# Reshaping a nanobody's interface with the FtsN SPOR domain

The target is the SPOR domain of cell division protein FtsN from Caulobacter vibrioides.

Target sequence: AVSTGPASVQIGALSSPALADKAWAEAVRLAPGLAAGKGKKVETVDKNGTTLYRTSVTGFATREAAKAFCEAIAASGKSCFVK

Starting nanobody, numbered sequentially like the target: EVQLVESGGGLVQAGGSLRLFCAASGFTIDDDVIAWLRQAPGKRREWVADIYIADVAHYADSVKDRFTISRDNAKNTVSLQMNSLKPEDTAIYFCARVKEPLLDGEQPDDDDYDYWGQGTQVTVSS

Computed backbone of the complex, before any changes:
Amino acid sequence: AVSTGPASVQIGALSSPALADKAWAEAVRLAPGLAAGKGKKVETVDKNGTTLYRTSVTGFATREAAKAFCEAIAASGKSCFVK
Amino acid sequence: EVQLVESGGGLVQAGGSLRLFCAASGFTIDDDVIAWLRQAPGKRREWVADIYIADVAHYADSVKDRFTISRDNAKNTVSLQMNSLKPEDTAIYFCARVKEPLLDGEQPDDDDYDYWGQGTQVTVSS
Repeated sequence: AVSTGPASVQIGALSSPALADKAWAEAVRLAPGLAAGKGKKVETVDKNGTTLYRTSVTGFATREAAKAFCEAIAASGKSCFVK
Repeated sequence: EVQLVESGGGLVQAGGSLRLFCAASGFTIDDDVIAWLRQAPGKRREWVADIYIADVAHYADSVKDRFTISRDNAKNTVSLQMNSLKPEDTAIYFCARVKEPLLDGEQPDDDDYDYWGQGTQVTVSS
């Protein structure tokens, strides 16, 4: 079953759906225990006529759990945003 | 009420250093993205640096290796340490909160910020 928490972690806005999928998979691989059972959300964002694919790891029960995931992947230099 | 207030600006000789502070009230900064931007006379406002959760920081190429952004969650402040200052660093410096970042070094447009400070002047004399 997919986790259904209110918090999510934005991990990037990529230039294609394929890059979004790759970024999601990389983020999950960096912290697999914390990402177990979490979902993926990819949404389009228009920036100055360019379509970007904002990619999130979803389903965190609390902001604190989402922040822990961000902190785990930040050790590898990834930036993220808890929403 | 959400407020950001900059301080620490002033006049400094080229090659010198300044430390700017951005004090936040009405929210806690520990989960937010805070950026520094600057506007030189006659120029468009430009992004300088930003800081993300876990202190992941990004810098404009023009300031990389000279400026350091940091956050003090206990004081609810973000600071910008500016070293090796040049006359082209002369500008009004603003801190701002990003409402929805694009991440990974992507710089937001001006309309991607929901709160702005009033700015602090930095003047670098030759």

Every structure and every effect on binding described here is a computed prediction, not a measurement.

## The rim and the CDR3 loop

The first variant combines H58Y in CDR2 with D104Y and Q107K in CDR3. In silico, its affinity declines relative to the starting nanobody, which remains the working design. Originally, the binder's His58 grazes target Ser79, its Asp104 brushes target Ile11, Gly12 and Lys78, and its Gln107 has no lasting partner. The variant cannot be placed reliably on the target, and those faint contacts do not explain the decline.

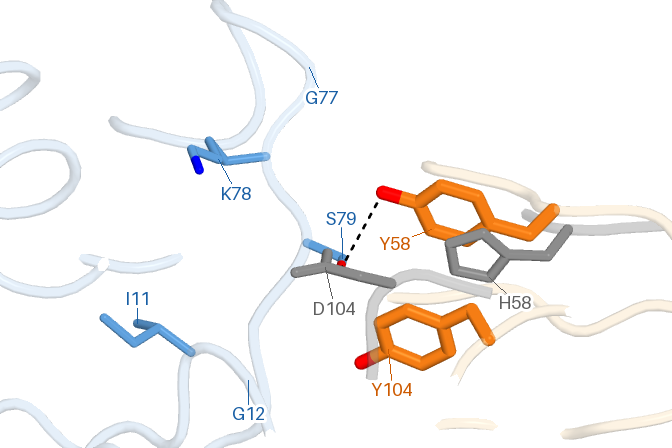
H58Y and D104Y with target Ile11, Gly12, Lys78 and Ser79, showing old side chains in gray, new ones in orange and target residues in blue. Dashes in these pictures mark polar contacts in a single prediction; only those that persist from model to model count as bonds in the text.

The next variant carries E100V, P101W and D104N, and the predicted verdict is a badly impaired binder. In the working design, Glu100 forms salt bridges with target Arg54 and Lys83, while Pro101 rests against target Phe81. No dependable pose emerges afterward. Valine cannot pair with positive charges and tryptophan may distort the loop, but no single change can be blamed.

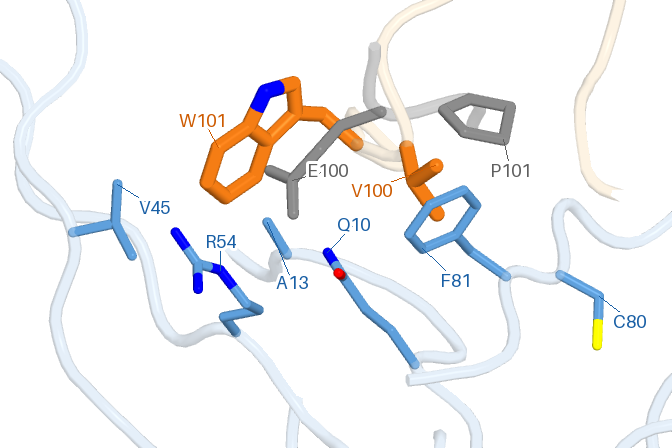
E100V and P101W, with the old binder overlaid on the new pose, alongside target Gln10, Arg54 and Phe81.

## Where the three loops meet the target

Think of D31F, I53Y and L102M together as a large downgrade to predicted binding. Beforehand, the binder's Asp31 pairs with target Arg63 and Lys67, its Ile53 nestles against target Lys67, Cys70 and Cys80, and its Leu102 meets target Ala13, Lys47 and Leu52. The variant's placement is uncertain, so lost charge pairing and crowding by tyrosine are only possible causes.

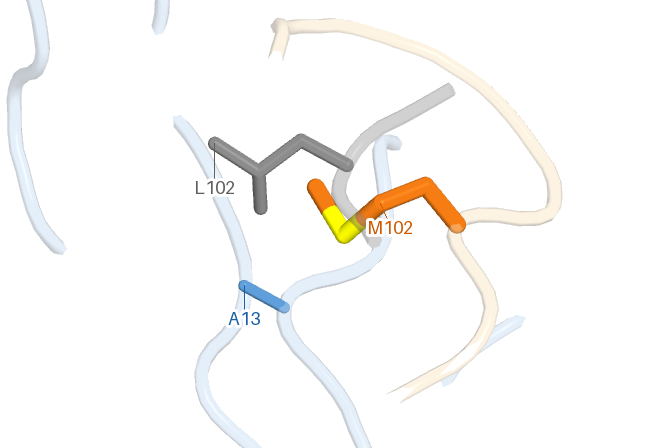
L102M and target Ala13, with the old binder overlaid on the new pose.

With V33W alone, in CDR1, the nanobody is predicted to bind better, and this variant becomes the working design. Both side chains touch target Phe81, but tryptophan offers a broader aromatic surface, which may help. Other contacts move too: binder Tyr52 leaves target Ser79 for Phe81 and hydrogen-bonds to the Val82 backbone, and binder Ile53 reaches target Glu71. The gain comes despite lost hydrogen bonds from binder Leu102 to target Ala13 and from binder Asp109 to target Asn48.

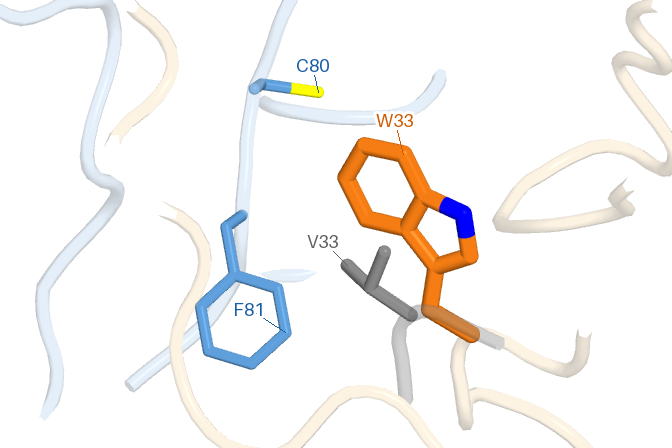
V33W with target Cys80 and Phe81.

On this prediction, combining W33V, E100D and L102P would make binding weaker. The pose shifts, though the restored Val33 still touches target Phe81. The shorter Asp100 keeps the salt bridge to target Arg54 but loses glutamate's links to Lys83 and Gln10. Binder Leu102 lies against target Ala13, Val45, Lys47 and Leu52, whereas proline only skims Arg54. The thinner CDR3 contact plausibly adds to the cost of giving up tryptophan.

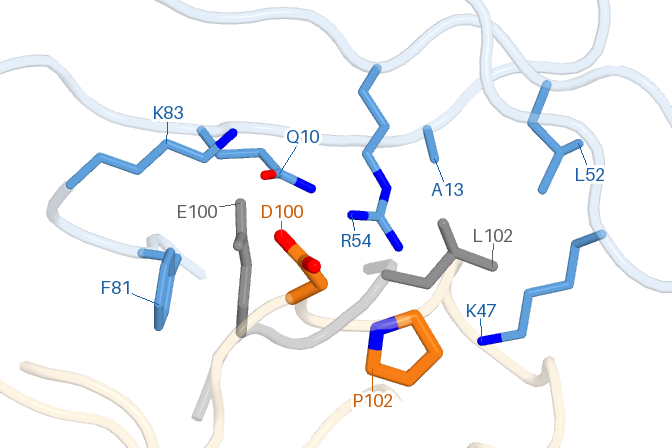
E100D and L102P with target Gln10, Ala13, Lys47, Leu52, Arg54 and Lys83.

Another variant joins W33V to A54G and D104N. Its computed affinity improves over the working design, so Val33, Gly54 and Asn104 are carried forward. Binder position 104 trades a salt bridge with target Lys47 for a hydrogen bond to the Ala13 backbone, a good match for a neutral amide. Binder Val33 only grazes target Phe81, and Gly54, like alanine, hardly reaches target Glu71. Nearby, binder Ile53 gains target Val82 and binder Val56 gains target Ala74. The credit belongs to the combination.

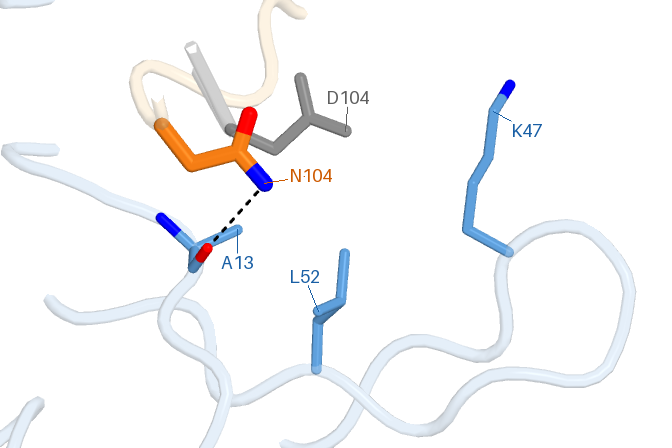
D104N with target Ala13, Lys47 and Leu52.

## Around target Ser79 and the neighboring helix

For the single CDR2 change Y52T, the modelled verdict is a severely impaired binder. The binder's Tyr52 leans on target Ser79, and with threonine no trustworthy pose appears. A short, branched side chain probably cannot fill the space the ring occupies.

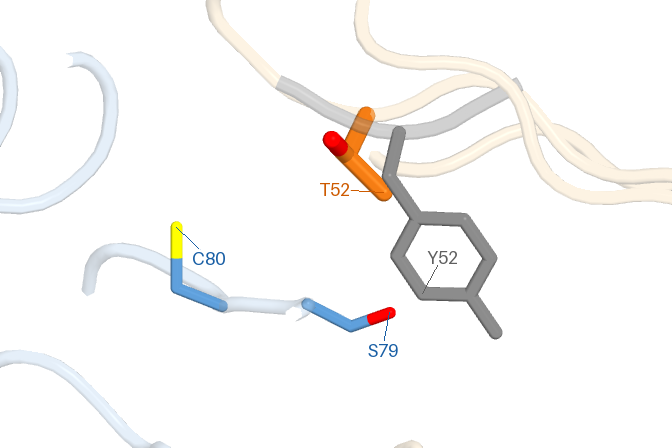
Y52T with target Ser79 and Cys80.

Think of G54Y with L103F as a large upgrade to predicted binding, and both enter the working design. Where glycine offers almost nothing, the binder's Tyr54 lies along the target helix at Lys67, Cys70 and Glu71 and hydrogen-bonds to the Lys67 backbone. Binder Phe103 meets the same target residues as leucine (Gln10, Ile11, Gly12, Ser79 and Cys80), perhaps covering them more fully with its flat ring. Binder Ile53 also gains contact with target Lys67 and Cys80. Tyrosine makes the more visible difference, but this variant does not separate the two changes.

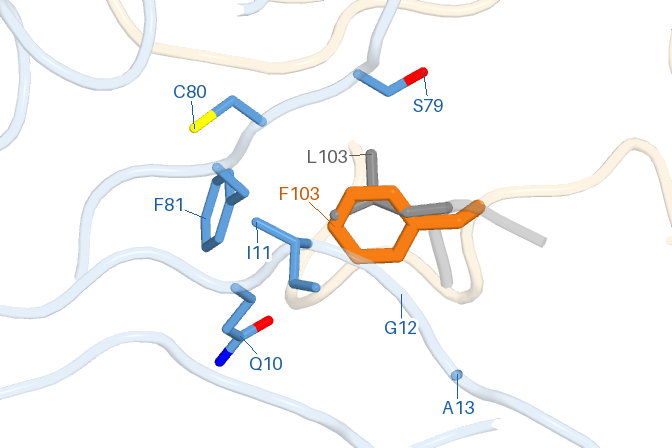
L103F with target Gln10, Ile11, Gly12, Ser79 and Cys80.

Versus the working design, Y52F is expected to bind about equally well, so tyrosine stays. Phenylalanine keeps the contact with target Ser79, suggesting that the ring matters more than its hydroxyl, which also fits the threonine result. Binder Tyr54 loses its hydrogen bond to target Lys67 at no evident cost, so that bond may be dispensable.

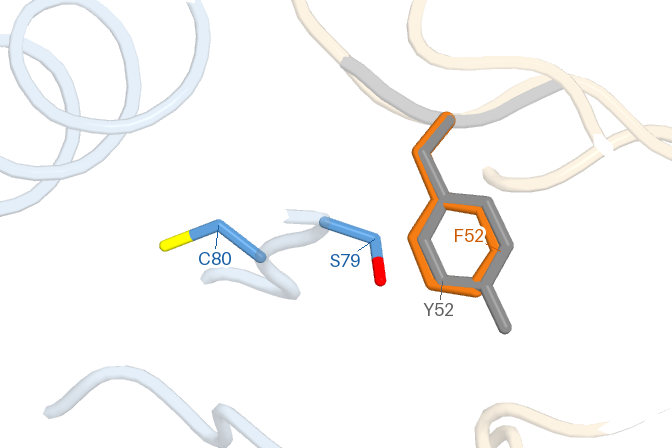
Y52F with target Ser79 and Cys80.

As modelled, Y54G, F103L and Y113F together would make binding much weaker. Binder Gly54 only brushes target Glu71 and Ala74, while Leu103 retains phenylalanine's neighbors. Binder Asp31 also loses its salt bridge to target Arg63. Neither side chain at binder position 113 steadily touches the target, so removal of the rings at 54 and 103 is the likelier cause.

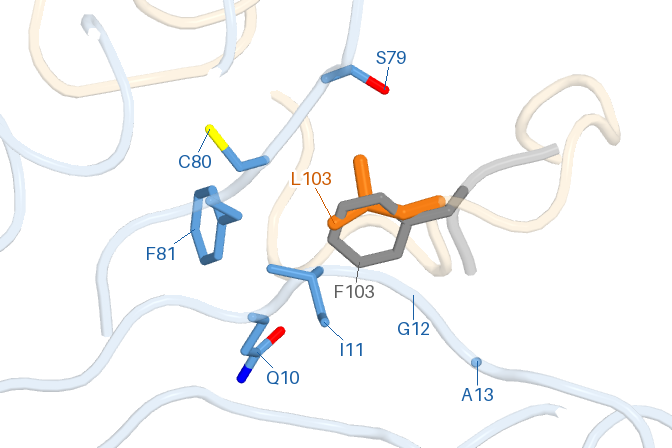
F103L with target Gln10, Ile11, Gly12, Ser79 and Cys80.

## The target's basic strand residues and helix face

With E100Q and P101T, affinity in silico falls far below that of the working design. There, binder Glu100 hydrogen-bonds to target Gln10 and pairs with Arg54 and Lys83. Binder Pro101 touches target Phe81, and its backbone hydrogen-bonds to target Arg54. The variant finds no convincing placement. Glutamine keeps glutamate's length without its charge, and threonine relaxes proline's backbone constraint, so either could be responsible.

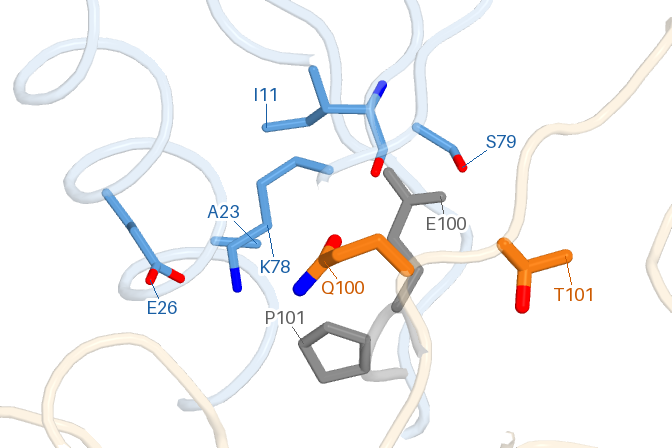
E100Q and P101T, with the old binder overlaid on the new pose, alongside target Ile11, Ala23, Glu26, Lys78 and Ser79.

Next come I53S and Y54H, and the computed verdict is a greatly impaired binder. Together, the binder's Ile53 and Tyr54 cover target Lys67, Cys70, Glu71 and Cys80. Their replacements give no reliable pose. Both are smaller and more polar, which probably suits the cysteines and lysine's hydrocarbon stem poorly.

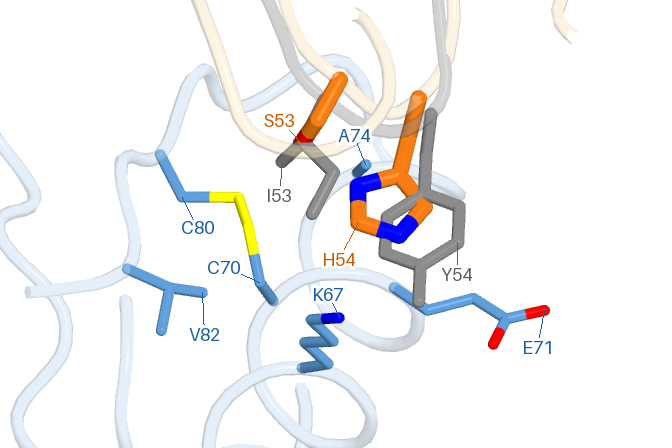
I53S and Y54H with target Lys67, Cys70, Glu71 and Cys80.

Think of Y54K with E100D as a downgrade to expected binding. Binder Lys54 touches target Glu71 and Ala74, but forms no salt bridge and gives up tyrosine's hold on Lys67 and Cys70. Binder Asp100 scarcely reaches target Arg54 and Lys83, suggesting that charge needs sufficient length behind it. Binder Asp31 also ends up near the like-charged target Glu71, a possible further penalty.

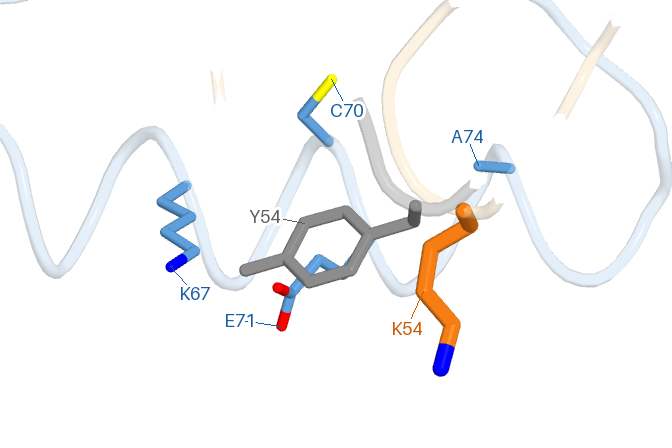
Y54K with target Lys67, Cys70, Glu71 and Ala74.

Versus the working design, the variant with Y54A, E100D and F103L is predicted to bind far worse. Of tyrosine's partners, binder Ala54 keeps only target Glu71. Binder Asp100 pairs with target Lys83 but not Arg54, and binder Leu103 lacks the contact with target Gly12. These losses may add up, and a regained backbone hydrogen bond between binder Leu102 and target Ala13 does not offset them.

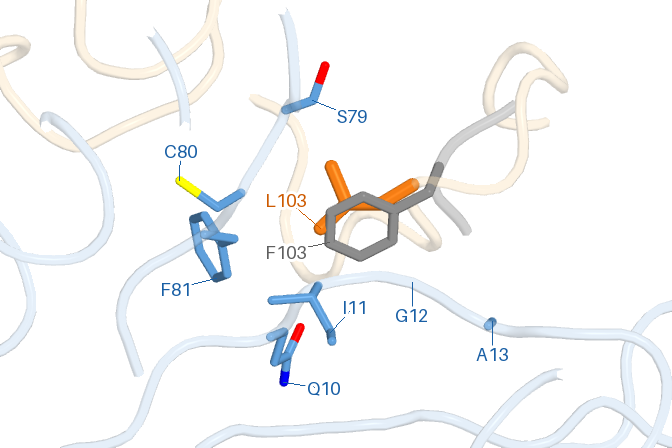
F103L with target Gln10, Ile11, Gly12, Ala13, Ser79 and Cys80.

## The whole interface

The best design overall is the one formed by G54Y and L103F, which differs from the start by A54Y, L103F and D104N. It is predicted to bind far better than the starting nanobody, with a confidently modelled interface.

Final sequence: EVQLVESGGGLVQAGGSLRLFCAASGFTIDDDVIAWLRQAPGKRREWVADIYIYDVAHYADSVKDRFTISRDNAKNTVSLQMNSLKPEDTAIYFCARVKEPLFNGEQPDDDDYDYWGQGTQVTVSS

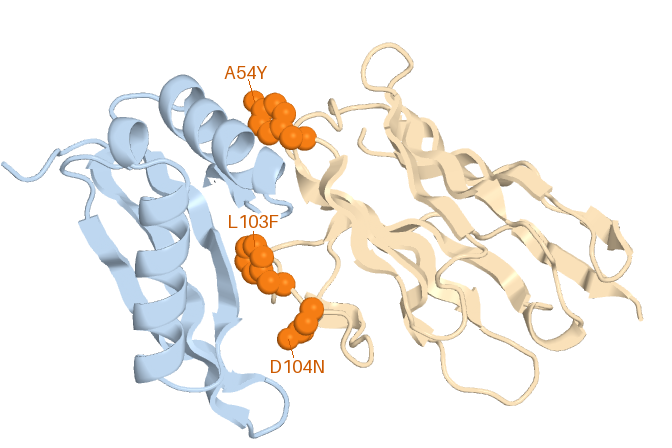
The final complex, with the target in pale blue, the binder in pale orange and side chains that differ from the start as orange spheres.

In CDR2, the predictions favor broad, largely nonpolar side chains: an aromatic ring at binder position 52 against target Ser79, with binder Ile53 and Tyr54 covering the helix around target Lys67 and Cys70. In CDR1, binder Asp31 complements target Arg63 and Lys67. Valine suffices at binder position 33 beside target Phe81, although tryptophan helps in the starting design.

In CDR3, they favor a long acidic side chain, Glu100, that spans target Arg54 and Lys83, followed by the hydrophobic run of Pro101, Leu102 and Phe103. Binder Phe103 earns its place jointly with Tyr54, and Asn104 also arrives as part of a combination.

The predictions argue against replacing the ring at binder position 52 with threonine. On the less direct evidence of combined changes, they also discourage shortening or neutralizing Glu100, putting proline at 102, and using smaller or more polar side chains in place of Ile53 and Tyr54.